Side-chain swaps in a minibinder for a PRC-barrel protein

The target is a PRC-barrel domain-containing protein from Bacillales.

Target sequence: MRTFSLLKGMPVFTISGERIGTVHDLSISESGQVIGLVIHQQALFKRAFHLQLTDITSYGQDGIVIKLKDSAAKKMPEDTLCFTKDELLGRMLFSEMGEELGLLQDVYFKEKMGTIIAYETTDGFFSESTVIQSKQPPTFGKDTIIVSVYEQ

Starting minibinder: NPIIEALERLAEAIKIYLKEGGVKDLEELRRIYEIIKEIYERLIEEVKEKDPELYREIRRIFYRFQHYFFQGGYKIKEELEEEAEEEEQ

Modelled complex:
């Protein structure tokens, strides 16, 4: 189980030890699953690469390891949202009944399938956070995120 | 409504201020946030039971301010943390 905050800023290496970049963002499908990571290369005019979760060999304390350098050159998949670039971070979460659940600060997801299982929410940018568990995928509206907090 | 217009201008002013990178210190960022958040919260509490329509409008603007702050403040926080790491090396 991983979060955006834990992965943000982690270096990415090939199996041979070559550093290819740093985790910058999460890519999330319209159906609410984490698909991969957006990687920024160190350099002038930072270049962005997309890594699918399936391209990651291991998650270490010191970095993420991928098998092939060429996987890092792939472009973003169609019909995806980035957690920070597409401004999901800080959106108000609502229950299916319209209850305000808090401002989205982080997501908890399974590293193999990308299933989002919990949300870290807060009442403000510098406020303490709480965790809301969810058993169903989120629903993305135009400016809202709806989270199921019931099994029905 | 003059109150709604003032609060909308405040939210937009913060959006612009955060984008233009005027904040150099995380404590300054926190103080600005808390001052403005308190303004919205006090008004929301004052109108909560007295004027439901005004209450809903102020809450909508408050969420927009919060979202702007996450968008701009997150980037500022990231940049300040990145600078601190470079100085340690």
């Amino acid at each position: 189980m991983r979060t955006f905050s834990l992965l943000k800023g982690m270096p990415v290496f090939t199996i041979s030890g070559e550093r290819i970049g740093t985790v910058h963002d999460l890519s999330i499908s319209e159906s609410g699953q984490v698909i991969g990571l957006v990687i920024h290369q160190q350099a002038l005019f930072k270049r962005a690469f997309h890594l699918q979760l399936t391209d990651i060999t291991s998650y270490g304390q010191d970095g993420i390891v991928i098998k092939l350098k060429d996987s890092a050159a792939k472009k973003m998949p169609e019909d995806t949202l980035c957690f920070t670039k597409d401004e999901l971070l800080g959106r108000m979460l609502f229950s299916e009944m319209g209850e305000e659940l808090g401002l989205l600060q982080d997501v908890y997801f399974k590293e193999k399938m990308g299933t989002i299982i919990a949300y870290e929410t807060t009442d403000g940018f510098f406020s303490e956070s709480t965790v809301i568990q969810s058993k169903q995928p989120p629903t993305f509206g135009k400016d809202t995120i709806i989270v199921s907090v019931y099994e029905q | 409504n003059p109150i709604i217009e003032a609060l909308e201008r405040l939210a937009e002013a913060i959006k612009i201020y955060l984008k233009e990178g005027g904040v150099k210190d995380l404590e300054e960022l926190r103080r600005i946030y808390e001052i403005i958040k308190e303004i919205y919260e006090r008004l929301i509490e004052e109108v909560k039971e007295k004027d439901p329509e005004l209450y809903r409008e102020i809450r909508r603007i408050f969420y927009r301010f919060q979202h702007y702050f996450f968008q701009g403040g997150y980037k500022i926080k990231e940049e300040l943390e990145e600078e601190a790491e470079e100085e340690e090396q």

All structures and changes in binding described here are computed predictions, not measurements.

Are the swaps Q71N and E78D, in the binder's third helix, predicted to harm or help the complex?

Result: Harmful, by a large margin. Originally Gln71 hydrogen-bonds to target Glu87, and Glu78 forms a salt bridge with target Lys8. Both swaps keep the chemistry but shorten the side chain, which may put Lys8 out of reach. The variant cannot be placed reliably, so that remains a guess. The starting design stays as the baseline.

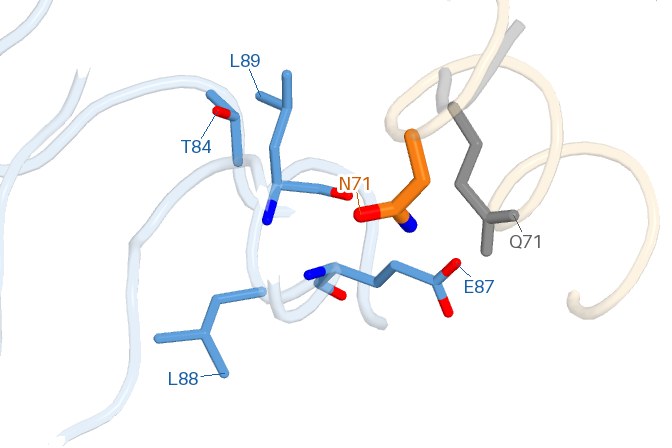
Q71N laid onto the earlier pose, with the old side chain gray, the new one orange, and target Thr84, Glu87, Leu88 and Leu89 blue. The close-ups each come from a single predicted structure, whose polar contacts are dashed; the text counts only contacts that most of the models share.

Could you say whether F70L with E78L is favourable for predicted binding?

Result: No, highly unfavourable. Binder Phe70, in helix 3, lies against target Leu89, Gly90, Leu103, Thr122, Gly124 and Phe125. The smaller leucine keeps only Leu89, Gly90 and Phe125. Binder Leu78 touches target Lys8 but has no charge to pair with it. Either loss could account for the drop.

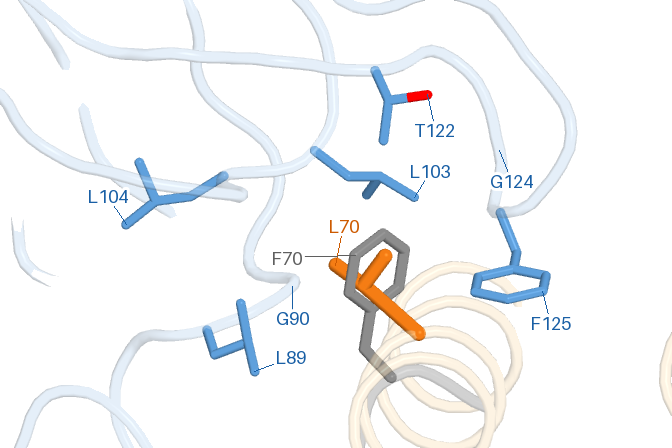
F70L among target residues including Leu89, Leu103 and Phe125.

Is the computed effect of R59F on affinity positive, negative or null?

Result: Strongly negative. Arg59, in binder helix 3, forms a salt bridge with target Glu100. With phenylalanine, no dependable binding arrangement emerges. A nonpolar ring is probably a poor partner for that carboxylate.

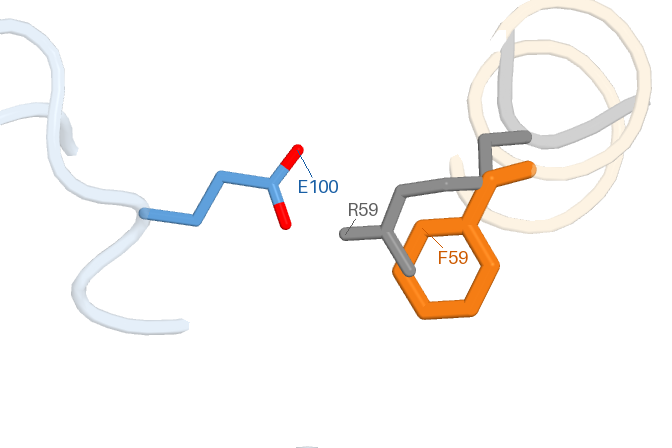
R59F beside target Glu100.

Is the variant with R30E and Y74N expected to bind more strongly than the baseline?

Result: No, far more weakly. Binder position 30, in helix 2, contacts target Phe126 either way, although its charge reverses. In helix 3, Tyr74 rests against target Phe4, Thr84 and Leu89, whereas asparagine only grazes Leu89 and Phe125. Lost aromatic packing is a plausible cause, but R30E may contribute.

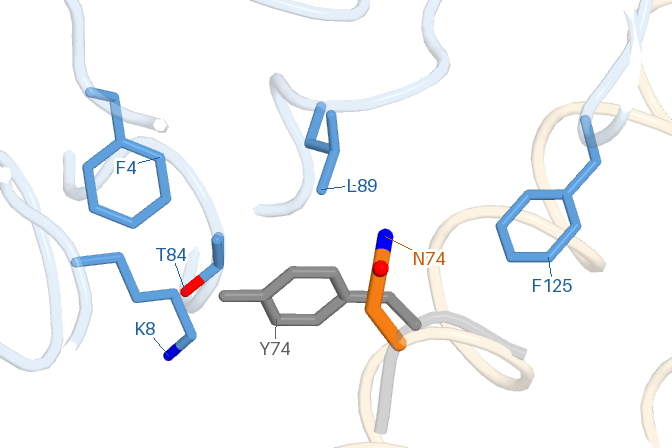
Y74N with target Phe4, Lys8, Thr84, Leu89 and Phe125.

What impact do R30Y and E82Q have on modelled binding strength?

Result: It decreases. Binder Tyr30 reaches target Phe125 as well as Phe126, while position 82 in helix 3 has no lasting contact in either form. Binder Gln71 loses its hydrogen bond to target Glu87, but the contacts do not clearly explain the decline.

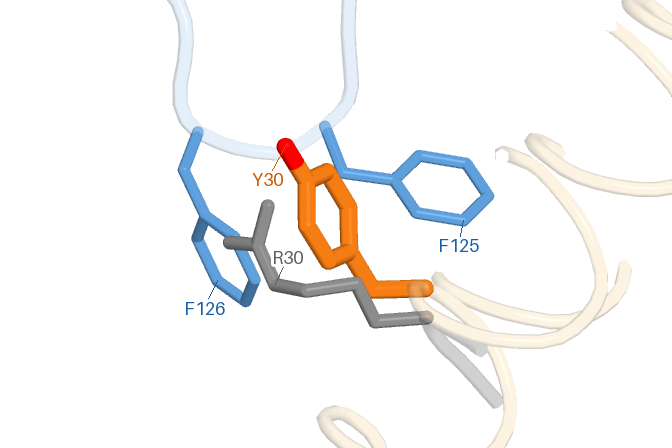
R30Y near target Phe125 and Phe126, with the old binder laid onto the new pose.

Is the binder predicted to bind better with Y63H and K75R?

Result: Yes, better. In helix 3, His63 keeps the tyrosine's packing against target Met92 and Glu100 and its hydrogen bond to Glu100, and adds target Phe94. Binder position 75 stays off the interface, and Gln71 moves its hydrogen bond from target Glu87 to the Leu89 backbone. The smaller ring may fit better, though neither swap is tested alone. Both enter the baseline.

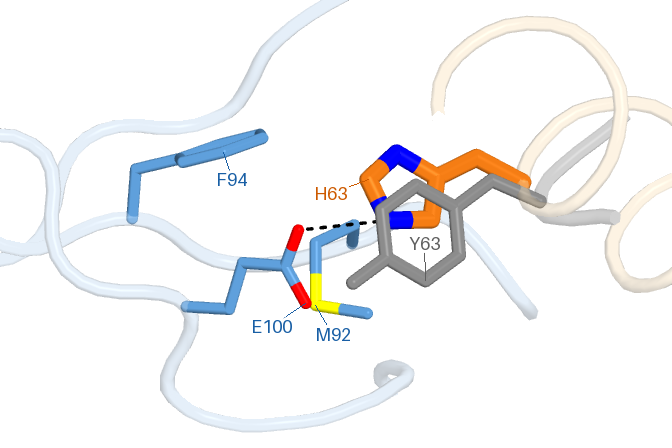
Y63H with target Met92, Phe94 and Glu100.

Do K37Y and F70N harm or help the modelled complex?

Result: They harm it greatly. Lys37, in binder helix 2, only brushes target Asp123, whereas binder Phe70 fills a largely nonpolar patch. The variant has no trustworthy placement. A small polar amide in that patch seems the likelier problem, though the swaps are not separated.

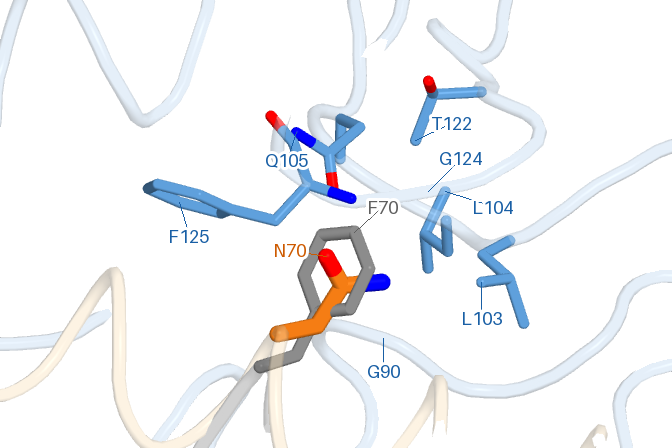
F70N among target residues including Leu103, Thr122 and Phe125.

Would Q71I be a favourable swap for predicted binding?

Result: Neutral, and the baseline stands. Binder Ile71 still lies against target Glu87 but cannot make glutamine's hydrogen bond to the target Leu89 backbone. That bond appears dispensable.

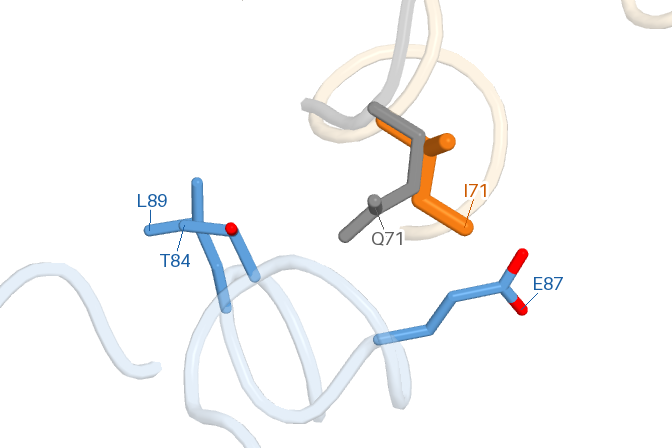
Q71I beside target Thr84, Glu87 and Leu89.

Does R59K have a positive, negative or null effect on computed affinity?

Result: Roughly null, so Arg59 stays. Lysine preserves the salt bridge to target Glu100, although some packing by binder Phe69, Phe70 and Tyr74 lapses. Set beside R59F, this suggests that positive charge matters more than which side chain supplies it.

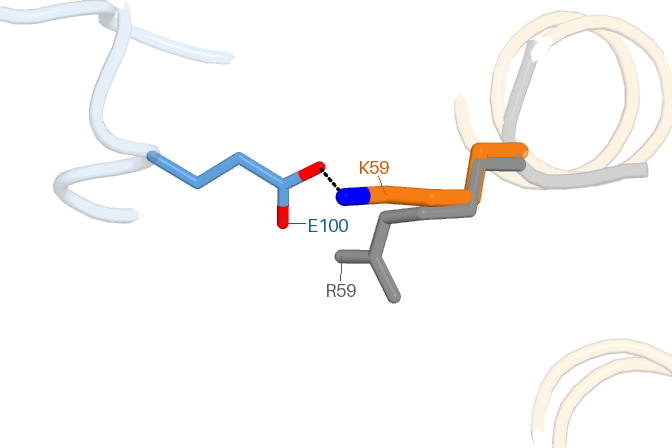
R59K beside target Glu100.

Is the variant with F69I and Q71R a stronger predicted binder than the baseline?

Result: No, weaker. Phe69, in binder helix 3, nestles against target Phe125 and Phe126, which isoleucine hardly reaches. Binder Arg71 retains contact with target Glu87 but loses the bond to Leu89. Despite new contacts elsewhere, the missing ring may be costly, though the arginine could share the blame.

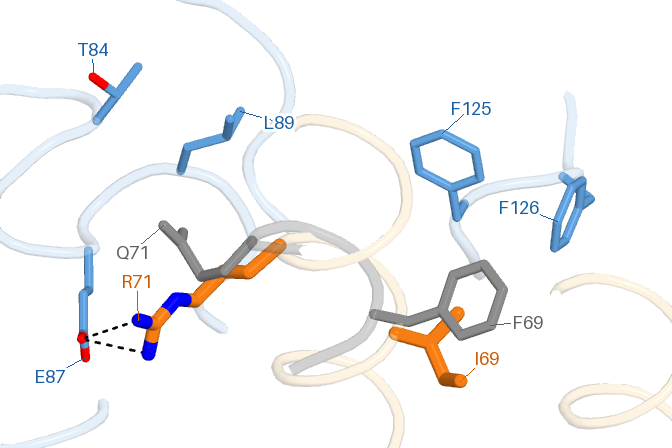
F69I and Q71R with target Thr84, Glu87, Leu89, Phe125 and Phe126.

How do Q71G and Y74M affect expected binding strength?

Result: It decreases sharply. In the baseline, binder Gln71 and Tyr74 both meet target Leu89, but the variant's position is too uncertain to assign contacts. Glycine may loosen helix 3, and methionine may be an inadequate substitute for the ring.

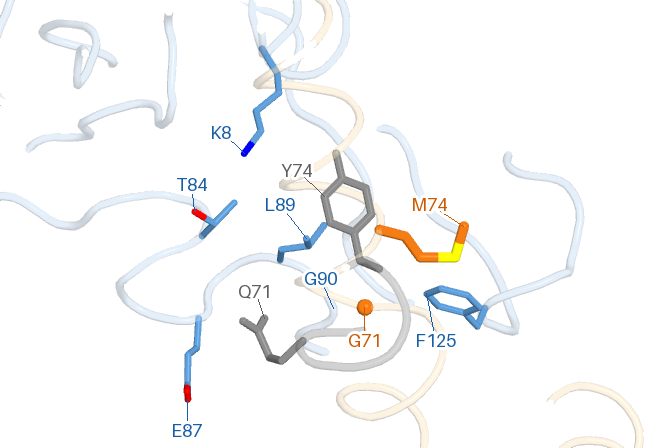
Q71G and Y74M laid onto the earlier pose, near target residues including Thr84, Glu87 and Leu89.

Does the modelled binder hold the target better with Q66D and Q71Y?

Result: No, much worse. Both helix 3 positions keep their packing partners, target Leu103 for 66 and target Glu87 for 71. The bond to target Leu89 goes, but Q71I tolerates that loss. A charge beside Leu103 or a bulky ring at 71 might be responsible; the contacts leave it open.

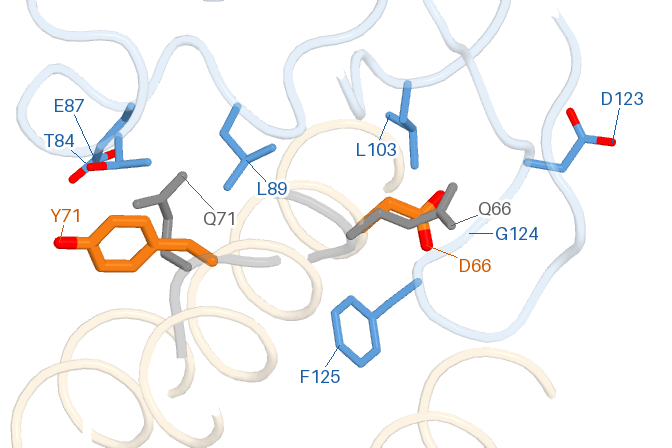
Q66D and Q71Y with target residues including Glu87, Leu89 and Leu103.

Is R64K predicted to be harmful or helpful to the complex?

Result: Neither; it is roughly neutral and is not kept. Neither side chain at this helix 3 position steadily engages the target, and the charge is unchanged, which probably explains the indifference.

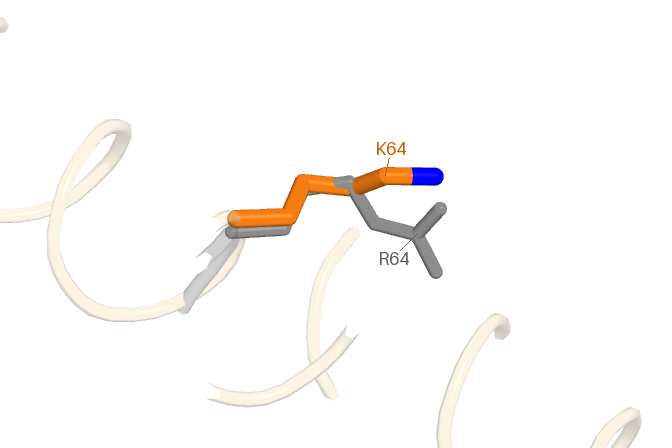
R64K, with no target residue close enough to draw.

Could you say whether F70Y with Q71I favours computed binding?

Result: Yes, favourable, and both join the baseline. Binder Tyr70 keeps most of phenylalanine's contacts, gives up target Leu103, and both touches and hydrogen-bonds to target Gln105. Binder Ile71 settles against target Leu89. Elsewhere, binder Lys19 gains a salt bridge to target Glu87, while binder Tyr33 releases target Gly124 and Phe125. Since Q71I alone is neutral, the added hydroxyl probably drives the gain, perhaps with the isoleucine's help.

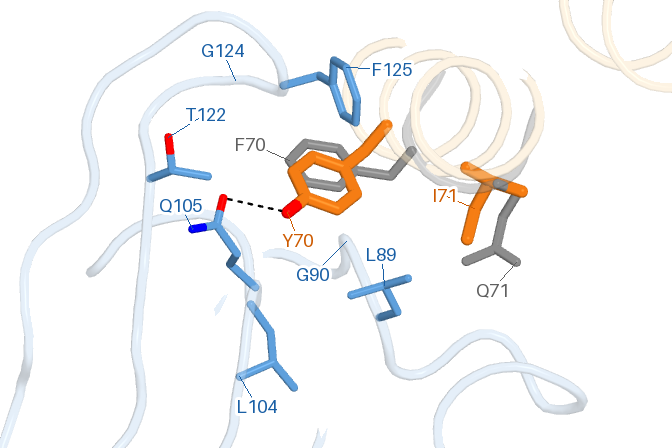
F70Y and Q71I with target residues including Leu89, Gln105 and Phe125.

Is the effect of K77R on predicted affinity positive, negative or null?

Result: Positive, and the swap is carried forward. Both side chains lean from binder helix 3 onto target Phe125, so the contacts alone do not explain the gain. Arginine's flat guanidinium group may sit better against the aromatic ring.

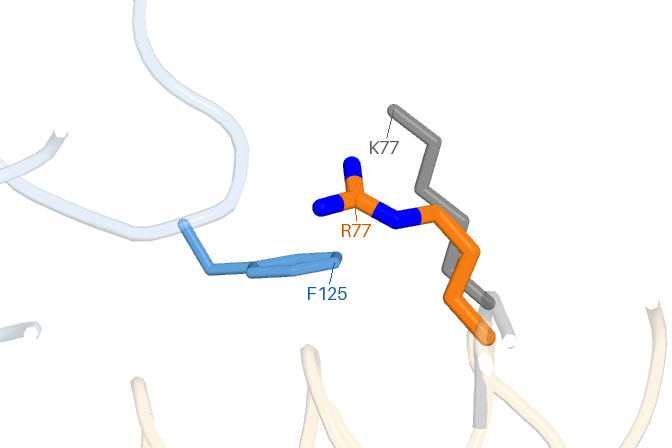
K77R beside target Phe125.

Is the E78K variant expected to be a stronger binder than the baseline?

Result: No, far weaker. The salt bridge from binder Glu78 to target Lys8 disappears, and the new lysine finds no lasting partner. Binder Tyr70, Ile71 and Tyr74 also lose some packing. This lone swap suggests that the charge pairing matters, with repulsion possibly adding to the cost.

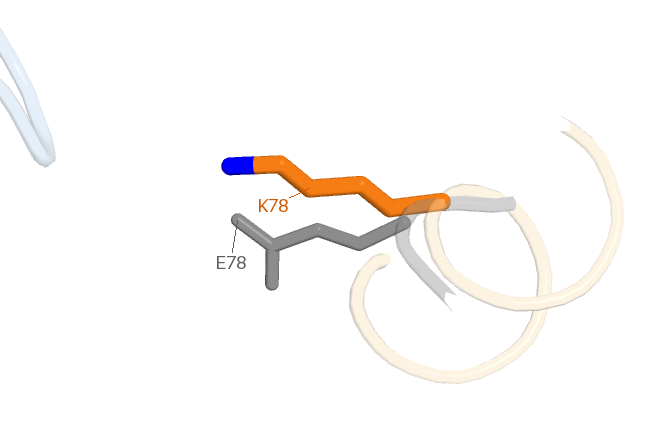
E78K, with the old binder laid onto the new pose and no target residue near enough to draw.

The best design carries Y63H, F70Y, Q71I, K75R and K77R, and is predicted to bind far better than the start.

Final sequence: NPIIEALERLAEAIKIYLKEGGVKDLEELRRIYEIIKEIYERLIEEVKEKDPELYREIRRIFHRFQHYFYIGGYRIREELEEEAEEEEQ

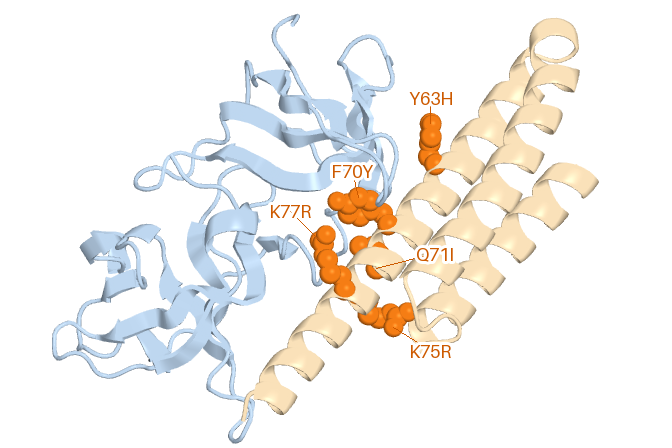
The final complex, with the target pale blue, the binder pale orange and the changed side chains as orange spheres.

The predictions favour an interface carried by binder helix 3. Position 70 wants an aromatic ring against target Leu89, Gly90 and Phe125, preferably a tyrosine that reaches target Gln105. On either side, the binder needs a positive residue at 59 for target Glu100 and a glutamate at 78 for target Lys8. Arginine is preferred to lysine at 77, beside target Phe125.

Paired swaps give more tentative support to histidine at binder position 63 and to rings at 69 and 74, while 71 accepts glutamine or isoleucine. Binder His67, never varied, hydrogen-bonds to the target backbone at Glu87 and Leu89, and Leu26, Leu29 and Arg30 of helix 2 cover target Phe125 and Phe126.

The predictions argue against removing the charge at binder position 59 or reversing it at 78. Less directly, they discourage shortening Glu78, putting an acid at 66, or trading the rings at 69, 70 and 74 for smaller side chains.